Side-chain preferences of a nanobody modelled against a Rhodococcus nitroreductase domain

A phenylalanine at the end of a helix, with a tyrosine on one side and an aspartate on the other, marks the site considered here. The target is a nitroreductase domain-containing protein from Rhodococcus, and the binder is a nanobody. All structures and outcomes below are computed, and none is measured.

Target sequence: MGTGGTPSERTSLSLGSGAFQVYDESISDRLSDLLSHYFDHPRMYCFAQDWRGIQFFILDKLTQNKPETMVYIYDPARGIAEELLPYGLLLLRIADGTILNGCALDRFAFWLQQAGLSSLDVGQCITPRVFVFLGGNEEDYDTDPRSAIRPALRVCILEDEKEAER

Starting nanobody: EVQLVESGGGLVQTGGSLRLSCTASGSISRIRRMGWYRQVPGTQYELVAGISTFGITKYEDSVKGRFTISRDNAKNTLYLQMNSLKPEDTGMYYCAGREIGRRKLSWGQGTQVTVSS

The predicted pose of the binder on its target:
């Protein structure tokens, strides 16, 4: 019976060929730190994304075992963060696969076909050439669809280069 | 870039109260941090009170218990209720916020608060 020393809490999970992705602990920790800093809110716990780079998180990691804890989303392409639904309900929708109903699967399937891919790796997302909140079009990708693949870690904190600390 | 407009400043006696308002040109739910700053003569801007997208508040030590920050998302308005005012609270008060996807603070034009003895 073992185990000893094996740290593993969670491996990654991919649903819908990468349309919805549950992060392993390493990716989760890195994104959680990033988002906590970005939103100036301690102990945020980011645990999943969809293929569009929409991040799923709770506001306090210490509440992750409470099913009534509210899940939020952050959509970096649209520049929005909003409340979604209780964590227990989200976990049920992950378990039964119905979370995919909100993941724009027709668009994802079309993109996979154009890219000649069968799936998208956990931790990667697809972004338009110009984000929507900057005036871009969700369907305006590079000529080579594979060029639109971006690591979530690089996409989540996209900021105007003119920004200055005050 | 969001436009922010302050109101509610004025002259008040020591121990009095004022309520500042800051109305945003767009949804304040798209602003990841909003707050009230004041400029003390000869110094940089200081955060007086802040509120995150998710409702977590922060206060400068000198105003804790006297000032309350709040927001009304339906009205796109941020408030600062200032009670038990002291002469050292005198200054130009600014509403400022950081939008999602932007690093730079967006600033209002300011409203003067003067507390007389």
């Amino acid at each position: 019976m073992g185990t000893g020393g094996t740290p593993s809490e969670r491996t990654s999970l991919s649903l819908g060929s990468g349309a919805f992705q549950v992060y392993d602990e390493s990716i989760s920790d890195r994104l959680s730190d990033l988002l906590s800093h970005y939103f100036d809110h301690p102990r945020m716990y980011c645990f999943a994304q969809d293929w569009r780079g929409i991040q799923f998180f709770i506001l306090d990691k210490l509440t992750q075992n409470k099913p009534e804890t509210m899940v939020y989303i952050y959509d970096p392409a649209r520049g929005i963060a909003e409340e979604l639904l209780p964590y227990g309900l989200l976990l049920l929708r992950i378990a039964d696969g119905t979370i995919l109903n909100g993941c724009a699967l027709d668009r994802f399937a079309f993109w996979l076909q154009q890219a000649g891919l069968s799936s998208l790796d956990v931790g990667q997302c697809i972004t338009p050439r110009v984000f929507v909140f900057l005036g871009g079009n969700e369907e305006d990708y590079d000529t080579d669809p594979r060029s639109a693949i971006r690591p979530a870690l690089r996409v989540c904190i996209l900021e105007d280069e003119k920004e200055a600390e005050r | 870039e969001v436009q922010l407009v302050e109101s509610g400043g004025g002259l008040v006696q020591t121990g009095g109260s004022l309520r500042l308002s800051c109305t945003a040109s767009g949804s304040i739910s798209r602003i990841r941090r909003m707050g009230w700053y004041r400029q003390v003569p000869g110094t940089q801007y200081e955060l007086v009170a802040g509120i995150s997208t998710f409702g977590i508040t922060k206060y400068e030590d000198s105003v804790k218990g006297r000032f309350t920050i709040s927001r009304d998302n339906a009205k796109n308005t941020l408030y600062l209720q200032m009670n038990s005012l002291k002469p050292e609270d005198t200054g130009m008060y600014y509403c400022a916020g950081r939008e999602i996807g932007r690093r730079k603070l967006s600033w209002g034009q300011g409203t003067q608060v003067t507390v007389s003895s």

Numbering runs sequentially along each chain and follows no antibody scheme. That phenylalanine is the target's F39, between Y38 and D40. The starting binder meets it with R32 of CDR1 and F54 of CDR2, while I100 of CDR3 rests on the target's Y74, G79 and I80. Each trial is compared with the parent, the best design up to that point. Swapped residues always belong to the binder, and the partners they touch to the target.

The first trial is G101R, at a CDR3 glycine whose backbone hydrogen-bonds to target Y38. It comes out ahead in the prediction and becomes the parent. The arginine keeps that bond, lies against P76 and F133, and hydrogen-bonds to the backbones of P76 and V155. The binder's S29 and R102 also gain hydrogen bonds, though its R33 loses packing on D40. A long side chain probably helps by reaching surface that glycine leaves uncovered.

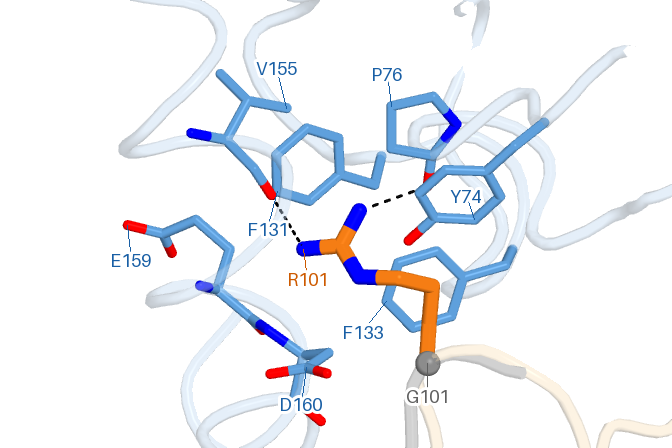
G101R near target P76, F133 and V155, with the old side chain gray, the new one orange and target residues blue. In every panel, a dashed line is a polar contact in that particular model; the text goes by what most predictions agree on, which may be fewer bonds.

Trial 2, T53W/R101S, replaces that arginine and a CDR2 threonine that grazes target F39 and A81. The variant is less likely to bind, by the model, and is dropped. It has no reliable placement on the target, so crowding by tryptophan and loss of the arginine's reach are both only conjectures.

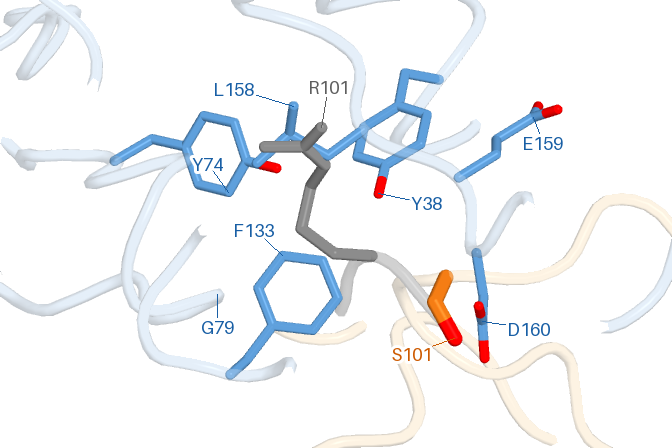
R101S near target Y38, F133 and D160.

In trial 3, R32K/E99R, the old arginine lies against target Y38 and F39 and hydrogen-bonds to the Y38 backbone, while the glutamate has no lasting partner. The pair comes out ahead in the prediction and is kept. K32 preserves the Y38 contacts, and R99 stays clear of the target. Removing a negative charge may suit a site bearing E159, D160 and E163, but the contacts do not explain the gain.

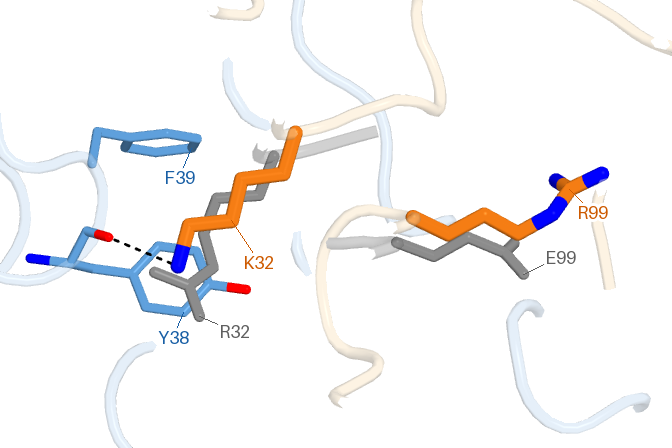
R32K/E99R with target Y38 and F39.

Trial 4 combines K32Y/S52N/T53I. The lysine holds target Y38, the serine touches nothing steadily, and the threonine brushes A81. The prediction puts this variant far behind, and the parent stands. Y32 leans on F39 but gives up Y38, while N52 and I53 hardly reach the target. Losing the hydrogen bond to the Y38 backbone is a plausible cause, though no swap is tested alone.

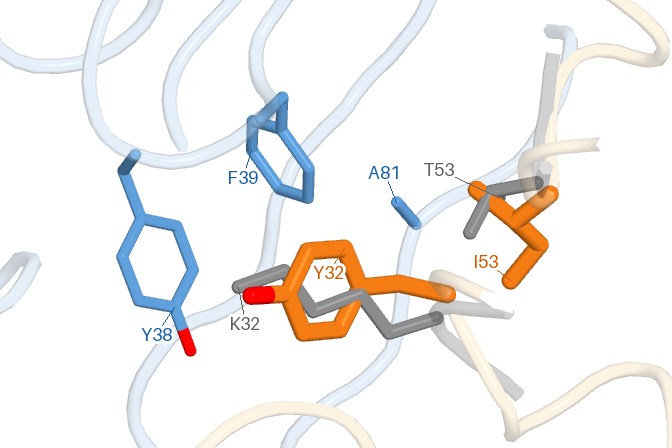
K32Y/T53I beside target Y38, F39 and A81.

Trial 5 is I31Q/S52N/I56H, and of the old residues only I56 has a steady partner, target H41. By the model the variant is more likely to bind, and it becomes the parent. N52 now hydrogen-bonds to H41 and the backbones of F39 and D40, H56 covers both H41 and P42, and Q31 makes no lasting contact. An amide suits exposed loop backbone, so the gain probably arises in CDR2, although the same asparagine forms no such bonds in trial 4.

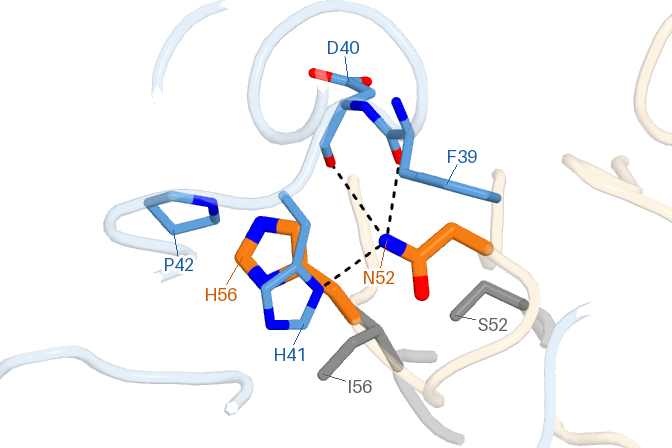
S52N/I56H along target F39, D40, H41 and P42.

Trial 6, N52I/I100T, exchanges that asparagine and the isoleucine now nestled among target F39, Y74, G79, I80 and A81. It falls far behind in the prediction and is set aside. The model finds no dependable pose. Isoleucine cannot make the amide's hydrogen bonds, and threonine offers less hydrophobic surface, so either swap could be responsible.

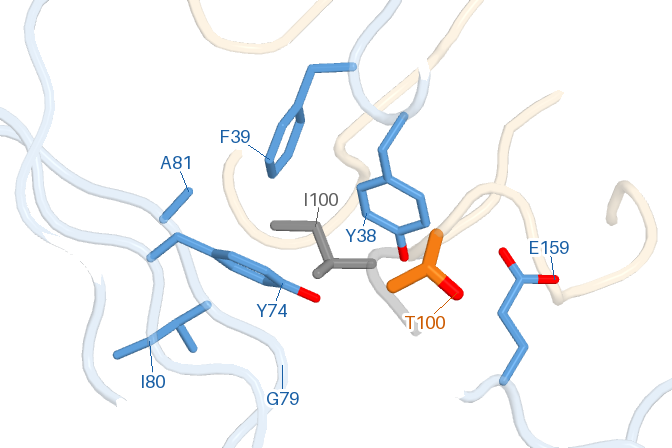
I100T overlaid on the parent's pose, near target F39, Y74 and I80.

Trial 7 makes the single swap S29F, at a CDR1 serine that only skims target A81. The model rates binding as less likely, so serine stays. The ring gains no real contact, and the binder's E1 now lies near the like-charged target E163. An exposed ring and this repulsion may each carry a cost.

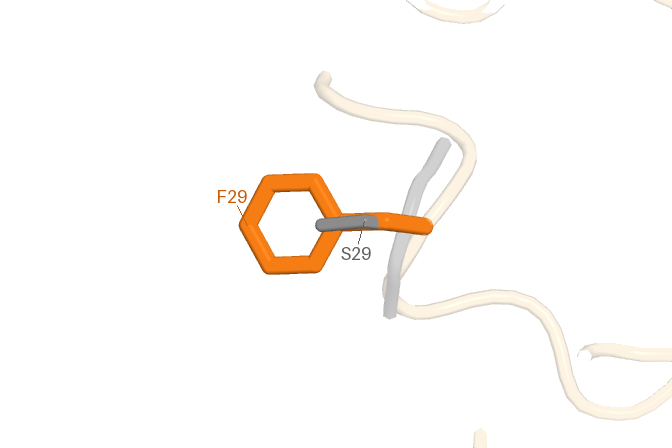
S29F, with no target residue near enough to draw.

In trial 8, I100T/R101L, the isoleucine leaves its patch around target Y74, and the arginine gives up a network spanning Y38, P76, F133 and D160. The variant comes out far behind in the prediction and is discarded. The binder shifts, with T100 against Y38 and D160, L101 against H37 and Y38, and the binder's K32 losing its hydrogen bond to Y38. These CDR3 residues appear to help set the pose.

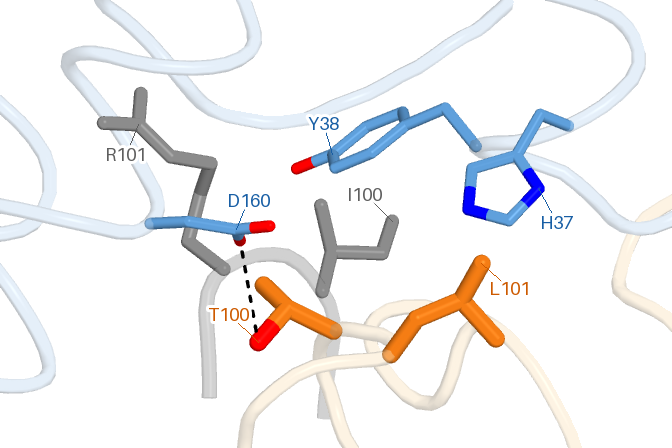
I100T/R101L near target H37, Y38 and D160, with the parent overlaid on the variant's pose.

Trial 9 tests I100W alone, on the same patch around target Y74 and I80. The result is much less likely to bind, by the model, and isoleucine is retained. Tryptophan still touches F39, Y74 and A81 but loses G79 and I80. The patch seems to need a compact, branched shape more than extra hydrophobic bulk.

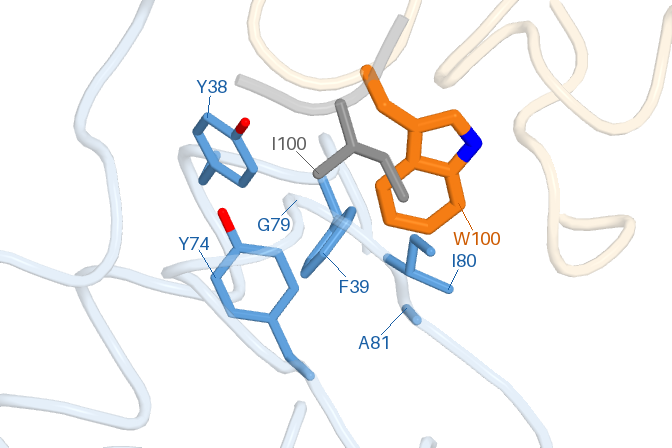
I100W among target F39, Y74, G79, I80 and A81.

Trial 10 is K32M/I100W/R103M. Besides the isoleucine, it replaces the lysine bonded to target Y38 and an arginine touching A164, both of which form salt bridges with E159 in this parent. The prediction places it far behind, leaving the parent unchanged. The methionines keep some packing but cannot form salt bridges, the Y38 bond from position 32 disappears, and W100 touches only F39. Tryptophan is costly alone, so the methionines' share is uncertain.

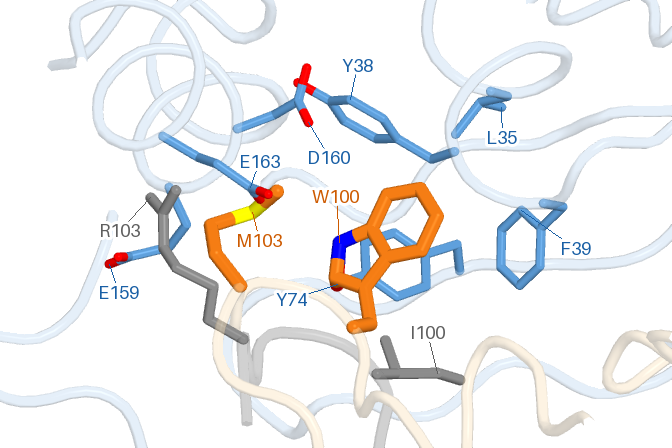
I100W/R103M near target F39, Y74, E159 and E163.

Trial 11 brings together T53I/R101G/K104G. The threonine rests on target F39, the arginine reaches P76, F133 and D160, and the lysine lies along E163 and R166. This variant comes out ahead in the prediction and is the new parent. I53 stays on F39, G101 keeps only its backbone bond to Y38, and G104 has no steady partner. Isoleucine may suit the aromatic ring better, and glycines may relax CDR3, but the contacts alone do not account for the gain. The arginine that helps in trial 1 is evidently dispensable in this combination.

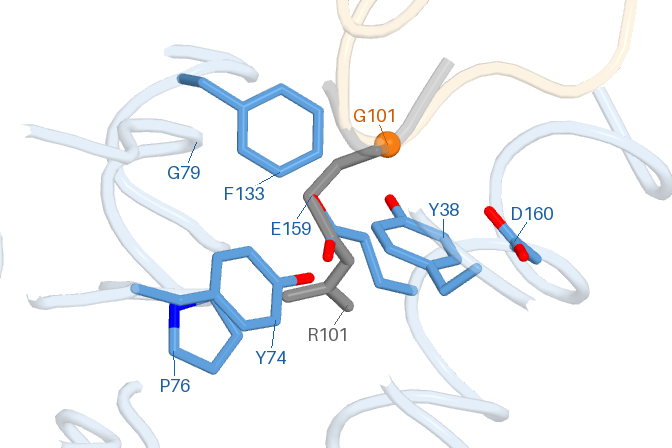
R101G near target Y38, P76, F133 and D160.

Trial 12, N52S/I53F, alters the asparagine bonded to the backbones of target F39 and D40 and the isoleucine on F39. Binding becomes much less likely, by the model, and neither swap is kept. S52 merely rests against D40. F53 reaches A81 as well as F39, while the binder's F54 loses A81 and its H56 loses H41. Serine is probably too short for the bonds, and the added ring may displace its neighbor.

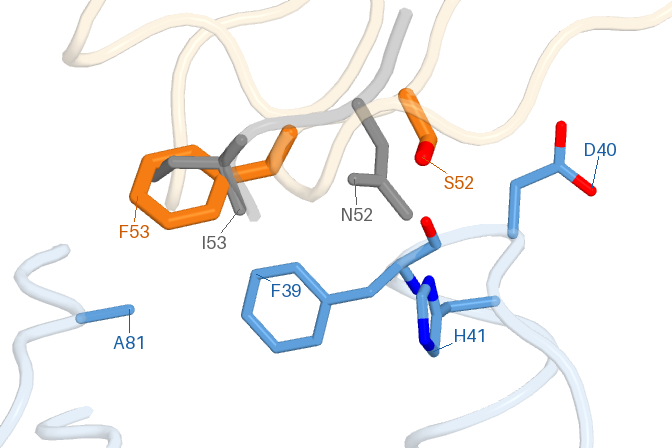
N52S/I53F with target F39, D40, H41 and A81.

In trial 13, H56L/K58R/G101F, the old residues respectively cover target H41 and P42, form a salt bridge with D40, and hydrogen-bond to Y38. The variant trails far behind in the prediction and is dropped. L56 loses P42, R58 keeps the bridge, and F101 spreads over F131, F133, L134 and L158 to D160. Meanwhile the binder's K32 loses its Y38 bond, and its R30 and I100 lose I80. The new surface may come at the expense of the central contacts.

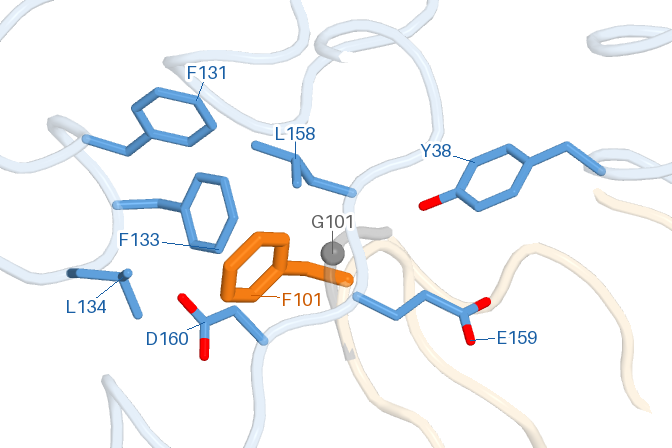
G101F among target Y38, F131, F133, L134 and L158.

Trial 14, K32Q/F54V, replaces the lysine on target Y38 and F39 and the phenylalanine seated among F39, H41, F57, L59, Y72 and A81. By the model it is far less likely to bind, and the parent remains. No trustworthy pose emerges. Valine would probably leave much of this hydrophobic pocket empty, though the lost charge at 32 may also matter.

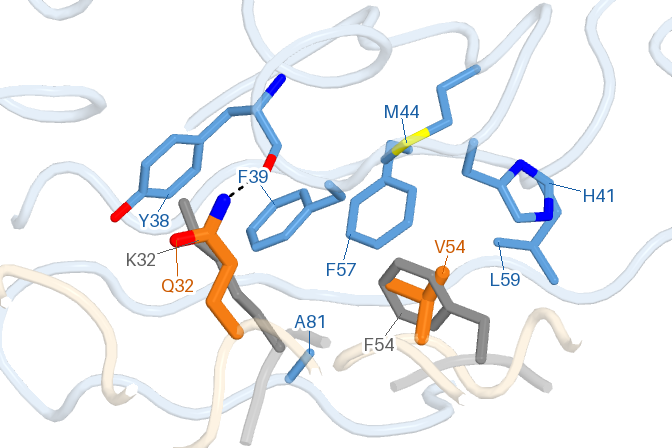
K32Q/F54V near target Y38, F39, F57 and L59.

Trial 15 applies S29F to the present parent, whose serine has no steady partner. It comes out behind in the prediction and is not kept. The ring finds no partner either, which suggests that, as in trial 7, it adds only exposed hydrophobic surface.

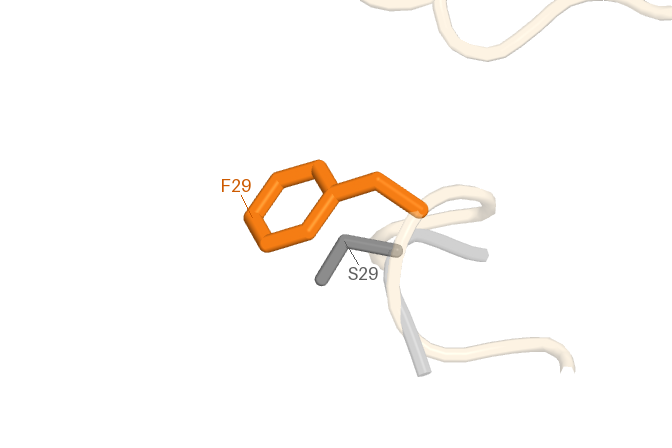
S29F, with no target residue within drawing distance.

Trial 16 is I28M/N52S/R102L. The isoleucine has no lasting contact, the asparagine bonds to the backbones of target F39 and D40, and the arginine brushes L134 and D160. The model makes this variant less likely to bind, so it is set aside. M28 stays out of contact, L102 settles on F133 and D160, and S52 only skims the target loop. As in trial 12, the missing amide bonds are a likely cost.

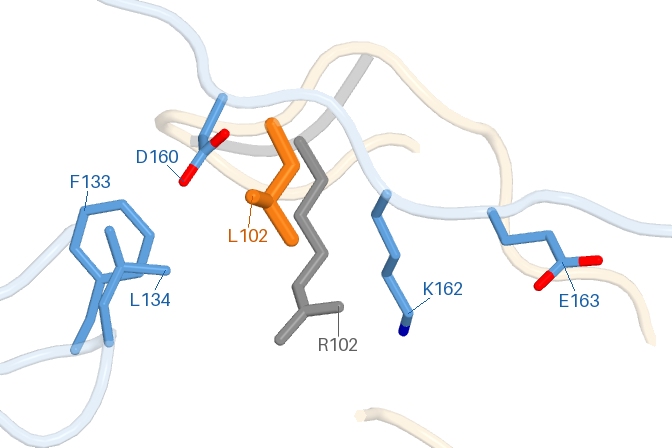
R102L near target F133, L134 and D160.

Trial 17, R99Y/G101D, changes an arginine that grazes target F133 and the glycine bonded to Y38. It lands far behind in the prediction and is discarded. Y99 has no steady partner, D101 lies on F133, and both it and the binder's K32 lack the former bonds to Y38. A carboxylate is probably unwelcome so near the target's E159 and D160.

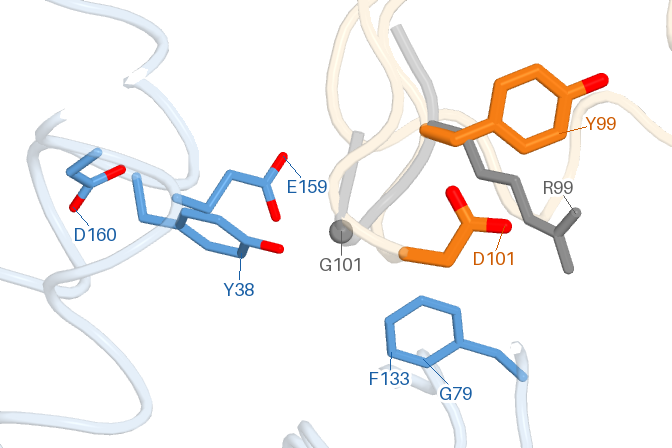
R99Y/G101D near target Y38, F133, E159 and D160.

Trial 18, I53V/F54L/R99Y, replaces the isoleucine on target F39, the phenylalanine in the pocket beside it, and the arginine near F133. The variant is much less likely to bind, by the model, and is not adopted. Its placement is too uncertain to read contacts from. Together with trial 14, it suggests that an aliphatic side chain cannot stand in for the ring at 54, although neither trial isolates that swap.

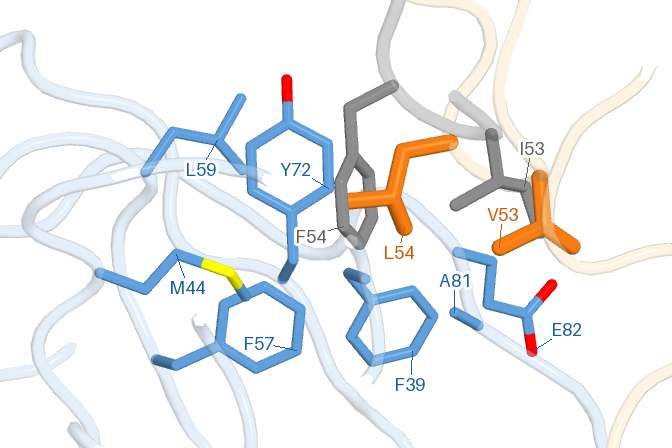
I53V/F54L near target F39, F57, L59, Y72 and A81.

The best design overall is that of trial 11, which carries I31Q/R32K/S52N/T53I/I56H/E99R/K104G and has glycine restored at 101. It comes out far ahead of the start in the prediction, with a confidently modelled interface.

Final nanobody: EVQLVESGGGLVQTGGSLRLSCTASGSISRQKRMGWYRQVPGTQYELVAGINIFGHTKYEDSVKGRFTISRDNAKNTLYLQMNSLKPEDTGMYYCAGRRIGRRGLSWGQGTQVTVSS

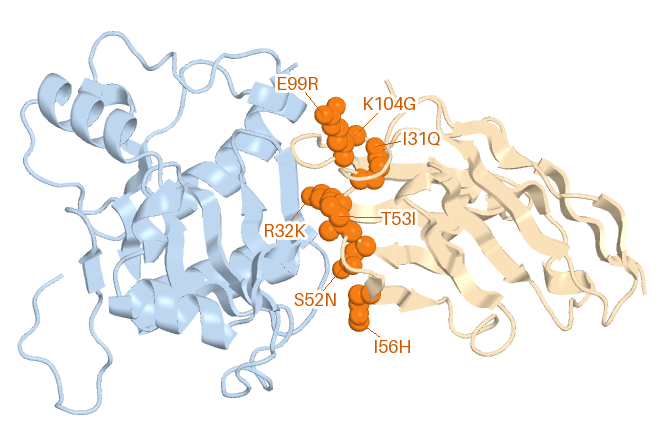
The final complex, with the target pale blue, the binder pale orange and side chains that differ from the start as orange spheres.

The predictions favor a binder that surrounds the target's F39 with well-fitted hydrophobic side chains: phenylalanine at 54 in the pocket lined by F57, L59 and Y72, isoleucine at 53 beside it, and isoleucine at 100 against Y74, G79 and I80. Around this core they favor polar partners for the target's Y38 to P42 stretch. Binder K32 and the backbone of 101 bond to Y38, N52 bonds to the loop backbone, H56 covers H41 and P42, and R33 and K58 pair with D40. Position 101 accommodates glycine or arginine.

The clearest things to avoid, each tested alone, are tryptophan at 100 and phenylalanine at 29. Combined swaps also argue against smaller residues at 54, threonine at 100, loss of the amide at 52 or the positive charge at 32, and an acid at 101. Throughout, the predictions favor preserving the fit around Y38 and F39 over adding contacts at the edge of the site.